Q: How does a binder grip a largely helical surface where greasy side chains lie among lysines and arginines?

A: It must cover the hydrocarbon without stranding the charges. That is the problem this STAS-like domain-containing protein from Cyclobacteriaceae poses for a nanobody. All structures and binding changes here are computed, not measured in a lab.

Q: The target sequence is: MRKDIEKALELEAFVTFDFSGVEFISHSFADECFGKLLLSMKIEELKRKTTFKDANTLVKRTIAFALKERLLQLETA

The starting nanobody is: QVQLVETGGGLVQPGGSLKLSCAASGSSSIFEVMGWYRQAPGKQRELVATMSTGGNILSEDSVKGRFTISRDNAKNTVYLQMNSLKPEDTAVYYCNALLIGDRIEDYWGQGTQVTVSS

In silico complex, binder last:
């Protein structure tokens, strides 16, 4: 999953993450797919190249926590 | 334009209390994660506490039991009640807010100074 996302972003494609029908995701999944992207790109690039579709509140919260934890780790490294 | 404005910092004696507030303006959406970080002189910025819209809390162990995070989602406002303050709590406290709307939106306040000293 994450490597496919990285490949799409390297081609400078705009990526839409469709969460239609997804009720929840694990923290591990959110970190693997979104948090670890910050190891290879800046948050500003990720913000510019990505959108989210039909993510419910629980999914959004989980992604936000994973991103925040990684942003903190990178700032303290 | 989104702005985060911190209030409530100041000078306090050891053992004292302060309540920090941070209000987000310029957005009609509720931020998914709001919270507080701090940076002491010569130290790196560290997590103090964050709180999701659903009430999930992540906090640093050294503040558990002394600091209480809360939020008013309708006002896009997060609070930090700081009790039993110690000199090592001296730092600039930064408000942070993150929103997953159509895009990732991550914002920081300018910081408010908290000084715990005799």
């Amino acid at each position: 999953m994450r490597k496919d996302i990285e490949k799409a972003l390297e081609l400078e494609a705009f990526v839409t993450f469709d969460f239609s029908g997804v009720e929840f995701i694990s923290h591990s999944f959110a970190d693997e797919c979104f948090g670890k992207l910050l190891l290879s790109m800046k948050i500003e690039e990720l913000k510019r190249k990505t959108t989210f579709k039909d993510a419910n509140t629980l999914v959004k919260r989980t992604i936000a926590f994973a991103l925040k934890e990684r942003l903190l780790q990178l700032e303290t490294a | 334009q989104v702005q985060l404005v911190e209030t409530g910092g100041g000078l306090v004696q050891p053992g004292g209390s302060l309540k920090l507030s941070c209000a987000a303006s310029g957005s009609s959406s509720i931020f998914e994660v709001m919270g507080w970080y701090r940076q002491a002189p010569g130290k790196q910025r560290e997590l103090v506490a964050t709180m999701s819209t659903g009430g999930n809390i992540l906090s640093e162990d050294s503040v558990k039991g002394r600091f209480t995070i809360s939020r008013d989602n309708a006002k896009n406002t997060v609070y930090l009640q700081m009790n039993s303050l110690k000199p090592e709590d001296t730092a600039v406290y930064y408000c942070n807010a993150l929103l997953i709307g159509d895009r990732i939106e991550d914002y920081w306040g300018q910081g408010t100074q908290v000084t715990v000293s005799s």

How are residues identified?

A: Numbering is sequential along each chain, not by an antibody scheme. Mutations are always in the binder, and each trial is compared with the parent, the best design so far.

Q: The first trial combines Asn96Gln and Asp106Gly in CDR3. The old residues hold target Lys68 by a hydrogen bond and a salt bridge, respectively. Does predicted affinity go up or down?

A: Down, with no reliable pose. Disturbing both partners of one lysine may be the cost.

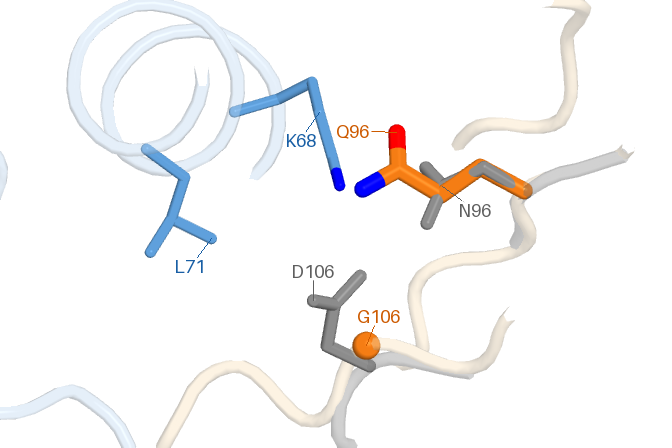
Asn96Gln and Asp106Gly overlaid on the parent's pose near target Lys68 and Leu71, with old side chains gray, new ones orange and target residues blue. Each close-up shows one of several predicted models, with close polar atoms joined by dashes; a bond that most other predictions lack is treated as absent in the text.

Q: Next come Leu98Phe and Asp102Tyr. Leu98 touches target Ala64, and Asp102 pairs backbones with target Phe52. Do they compromise predicted binding?

A: No, they improve it, and both carry forward. Phe98 reaches target Ala64, Leu67, Lys68 and Leu71, while Tyr102 keeps the backbone bond. The ring's wider coverage probably helps, though neither mutation is isolated.

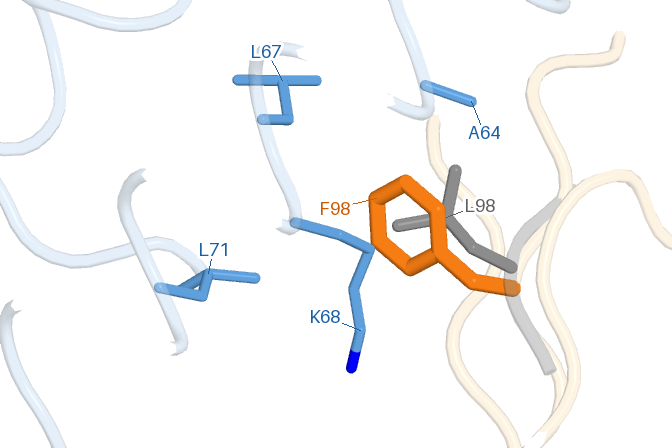
Leu98Phe with target Ala64, Leu67, Lys68 and Leu71.

Q: Leu58 meets target Leu72, and Ile104 nestles among target Ile43, Leu46, Lys47, Phe52 and Leu67. Leu58Ile with Ile104Leu would impair recognition. True?

A: True, severely, in a prediction that yields no dependable pose. The enclosed position 104 may be sensitive to where its side chain branches.

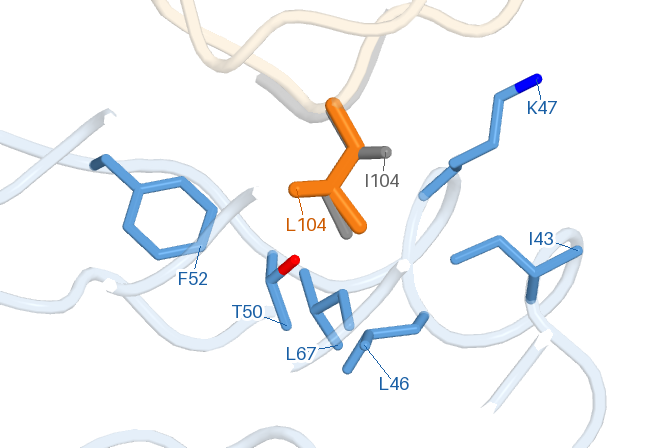
Ile104Leu with target Ile43, Leu46, Lys47, Thr50, Phe52 and Leu67.

Q: What about Ser52Pro, Leu58Phe, Phe98Leu and Tyr102Trp? The old residues contact target Phe65, Leu72, the Ala64 to Leu71 patch and the Phe52 backbone, respectively. Up or down?

A: Far down in predicted affinity, and the pose is uncertain. Four simultaneous mutations obscure the cause.

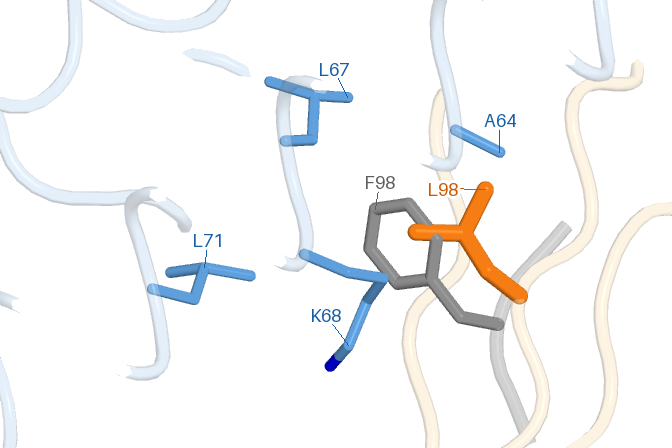
Phe98Leu with target Ala64, Leu67, Lys68 and Leu71.

Q: Phe98 and Ile104 both pack against target Leu67 and its neighbors. Do Phe98Tyr and Ile104Met compromise binding?

A: Yes, heavily: the prediction finds no convincing pose. An added hydroxyl or a more flexible chain could each suit this greasy surface poorly.

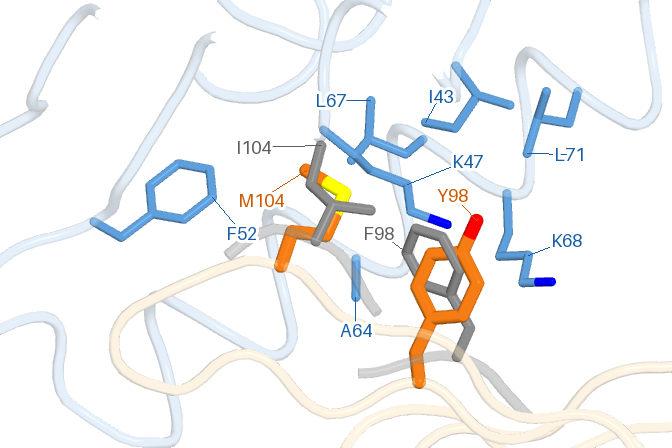
Ile104Met and Phe98Tyr with target Ile43, Phe52, Leu67 and Leu71.

Q: Ile100 lies against target Phe52, Lys60, Ile63 and Ala64. Would Ile100Leu impair recognition?

A: No, predicted recognition improves, making this the parent. Leu100 touches the same residues, so contacts alone don't explain the gain; its shape may simply fit better.

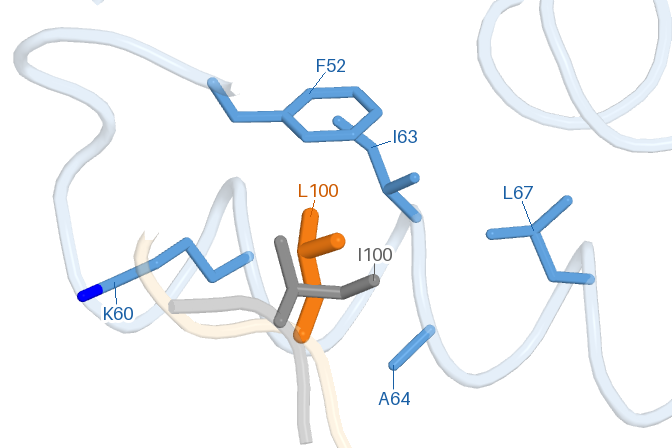
Ile100Leu with target Phe52, Lys60, Ile63 and Ala64.

Q: Ser52, in CDR2, rests on target Phe65. Which way does Ser52Leu push predicted affinity?

A: Down. Leu52 still meets Phe65, but binder Leu58 loses target Leu72, suggesting that the extra bulk shifts the fit nearby.

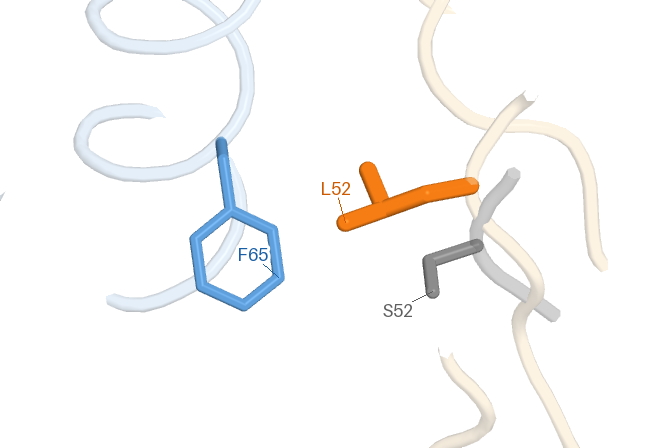
Ser52Leu with target Phe65.

Q: Val33 and Asn96 contact target Lys68, Asn56 grazes target Phe65, and Leu100 occupies its hydrophobic patch. Do Val33Glu, Asn56Phe, Asn96Trp and Leu100Asp compromise binding?

A: Yes, predicted binding falls steeply, with no trustworthy pose. Burying a charge at 100 is one plausible cause among several.

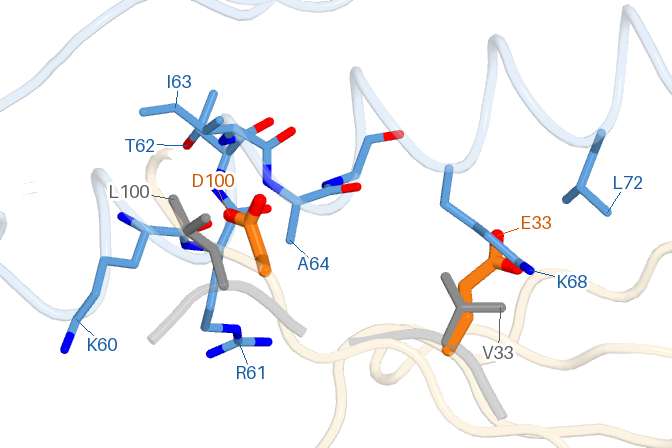
Leu100Asp and Val33Glu overlaid on the parent's pose near target Lys60, Ile63, Ala64 and Lys68.

Q: Leu99 only brushes target Ala64, while Tyr102 touches target Thr51 and bonds to the Phe52 backbone. Leu99Asn with Tyr102Asp would impair recognition. True?

A: Not true; predicted recognition improves, and both carry forward. Asp102 keeps the backbone pairing, hydrogen-bonds to target Thr51 and forms a salt bridge with target Lys60. Asn99 stays marginal. Polar groups may suit this edge, but the pair shares the credit.

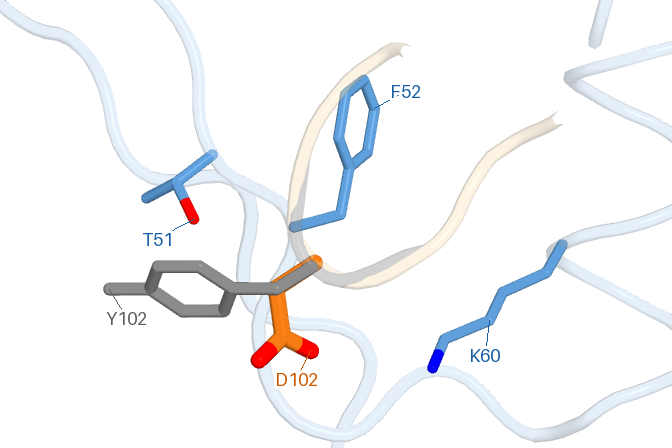
Tyr102Asp with target Thr51, Phe52 and Lys60.

Q: Glu32 forms a salt bridge with target Arg61 and touches Ala64 and Phe65. Phe98 covers its patch, now including target Ile43. Do Glu32Asp and Phe98Leu send predicted affinity up or down?

A: Sharply down, leaving no credible pose. Both side chains shrink and may fall short of their partners.

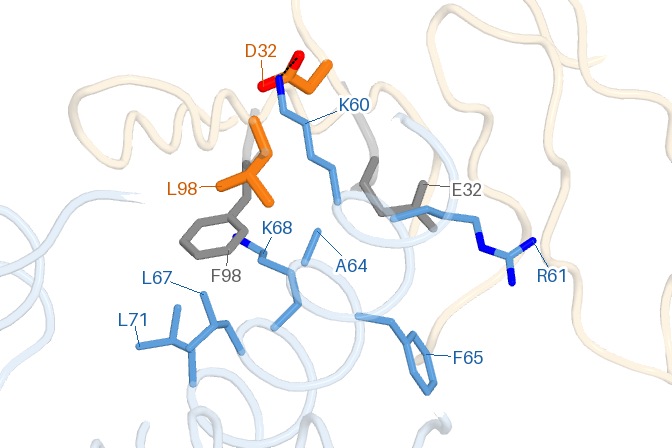
Phe98Leu and Glu32Asp with target Arg61, Ala64, Leu67 and Leu71.

Q: Binder Thr50 touches target Leu72, and Leu100 sits by target Phe52 and Ile63. Do Thr50Asn and Leu100Trp compromise predicted binding?

A: Yes, greatly, and no firm pose emerges. Tryptophan may be too large there, though asparagine could also contribute.

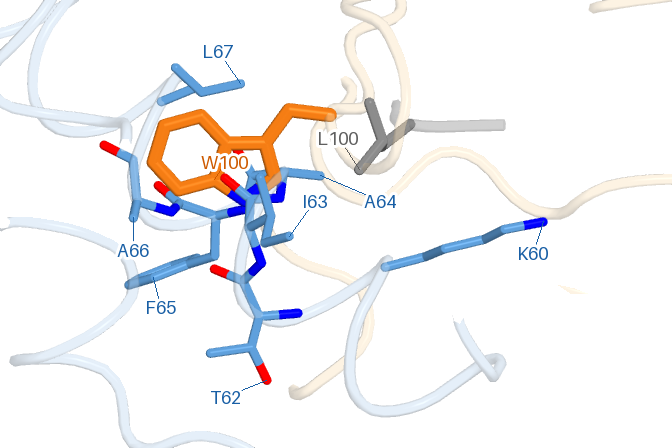
Leu100Trp overlaid on the parent's pose near target Lys60, Ile63, Ala64 and Leu67.

Q: Val33 leans on target Lys68, and Asn56 scarcely reaches target Phe65. Would Val33Gln with Asn56Lys impair recognition?

A: Yes, it is predicted to suffer. Gln33 keeps Lys68 and Lys56 packs against Phe65, so the contacts offer no clear explanation.

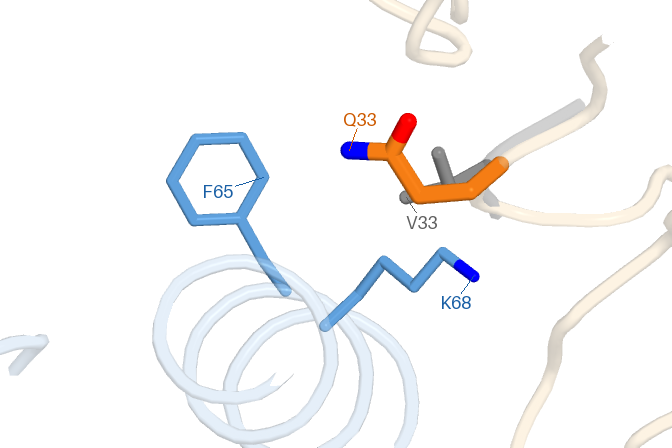
Val33Gln with target Phe65 and Lys68.

Q: Leu58 contacts target Leu72, and Leu100 the patch around target Ile63. Up or down for Leu58Phe with Leu100Asp?

A: Far down, with the predicted pose unresolved. A carboxylate is costly to bury, although Phe58 may share the blame.

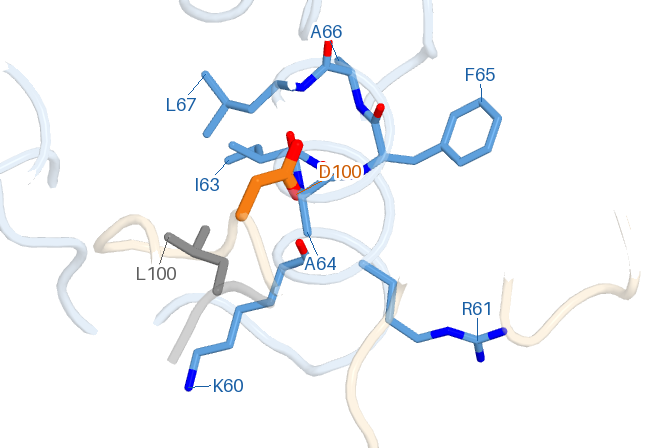
Leu100Asp overlaid on the parent's pose near target Lys60, Ile63, Ala64 and Leu67.

Q: Glu32 pairs with target Arg61, and Phe98 spans target Ala64 to Leu71. Do Glu32Leu and Phe98Leu compromise binding?

A: Yes, the predicted loss is large and the pose doubtful. Removing both the charge and the ring is a likely reason. Leu98 supports a pose in the starting design, so it may not be solely responsible.

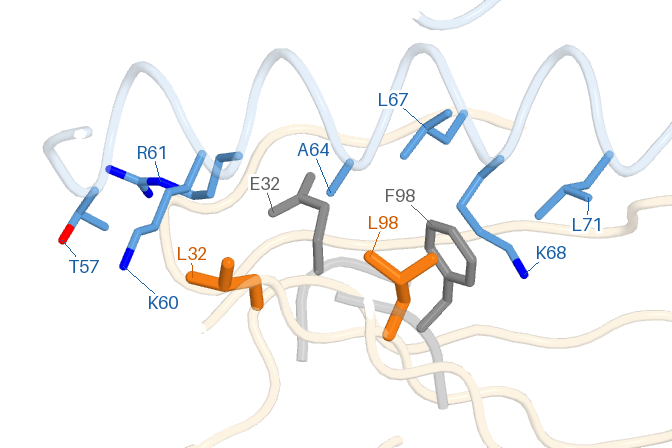
Phe98Leu and Glu32Leu with target Arg61, Ala64, Leu67 and Leu71.

Q: Asp102 bonds to target Thr51, Phe52 and Lys60. Asp102Gln would impair recognition. True?

A: Not true; predicted recognition holds about steady, and the parent stays. Gln102 loses the Lys60 salt bridge but keeps both backbone bonds, which suggests the charge is dispensable.

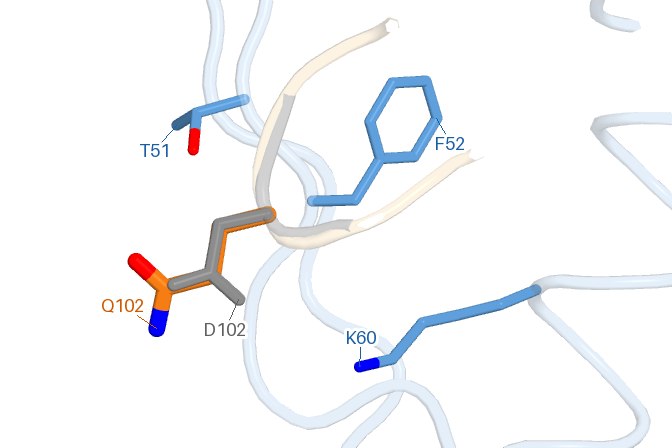
Asp102Gln with target Thr51, Phe52 and Lys60.

Q: Ser52 still rests on target Phe65. Does Ser52Val move predicted affinity up or down?

A: Far down. Val52 touches Phe65, but binder Leu58 again loses target Leu72. Room seems limited here, perhaps especially for branching close to the backbone.

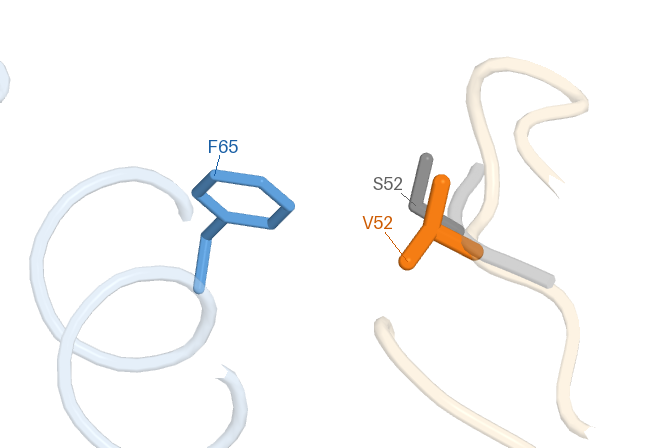
Ser52Val with target Phe65.

Q: Ile30 has no lasting target contact, Val33 meets target Lys68, Leu58 meets target Leu72, and Asn99 skims target Ala64. Do Ile30Arg, Val33Phe, Leu58Ile and Asn99Gly compromise predicted binding?

A: No, they improve it, and all are kept. Phe33 touches both target Phe65 and Lys68, Ile58 retains Leu72, and Arg30 and Gly99 remain peripheral. A few contacts lapse, including Asp102's salt bridge. The new ring may drive the gain, but it isn't isolated. Ile58's presence also points to Ile104Leu as the likelier problem in their earlier pairing.

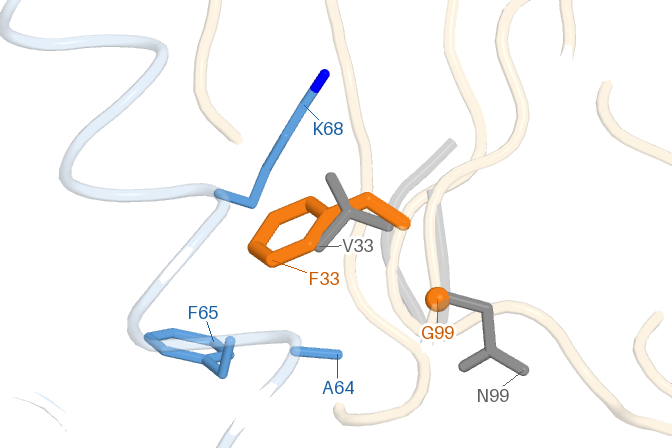
Val33Phe and Asn99Gly with target Ala64, Phe65 and Lys68.

Q: Which design is best overall?

A: That one, which is predicted to bind far better than the start, with a confidently modelled interface. It carries Ile30Arg, Val33Phe, Leu58Ile, Leu98Phe, Leu99Gly and Ile100Leu.

Its sequence is: QVQLVETGGGLVQPGGSLKLSCAASGSSSRFEFMGWYRQAPGKQRELVATMSTGGNIISEDSVKGRFTISRDNAKNTVYLQMNSLKPEDTAVYYCNAFGLGDRIEDYWGQGTQVTVSS

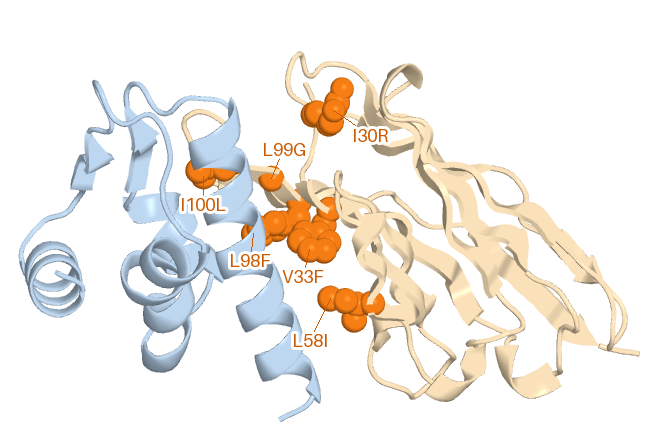
The final complex, with the target pale blue, the binder pale orange and side chains that differ from the start as orange spheres.

Q: What does this target want from a binder?

A: The predictions favor a closely fitted hydrophobic CDR3: phenylalanine at 98 over target Leu67 and Leu71, leucine at 100 by target Phe52 and Ile63, and isoleucine at 104 by target Ile43 and Leu46. The best design adds Phe33 against target Phe65, with Leu47 and Ile58 covering target Leu72.

Around that core, it pairs binder Glu32 with target Arg61, and binder Tyr37 and Asn96 with target Lys68. Binder Arg103 bonds to the target backbone, as does position 102, where the charge appears optional.

The predictions disfavor enlarging binder Ser52 to valine or leucine. With less certainty, since these mutations come in combinations, they also disfavor charge or great bulk at 100, replacing Phe98 or Ile104, and disturbing the partners of target Arg61 and Lys68.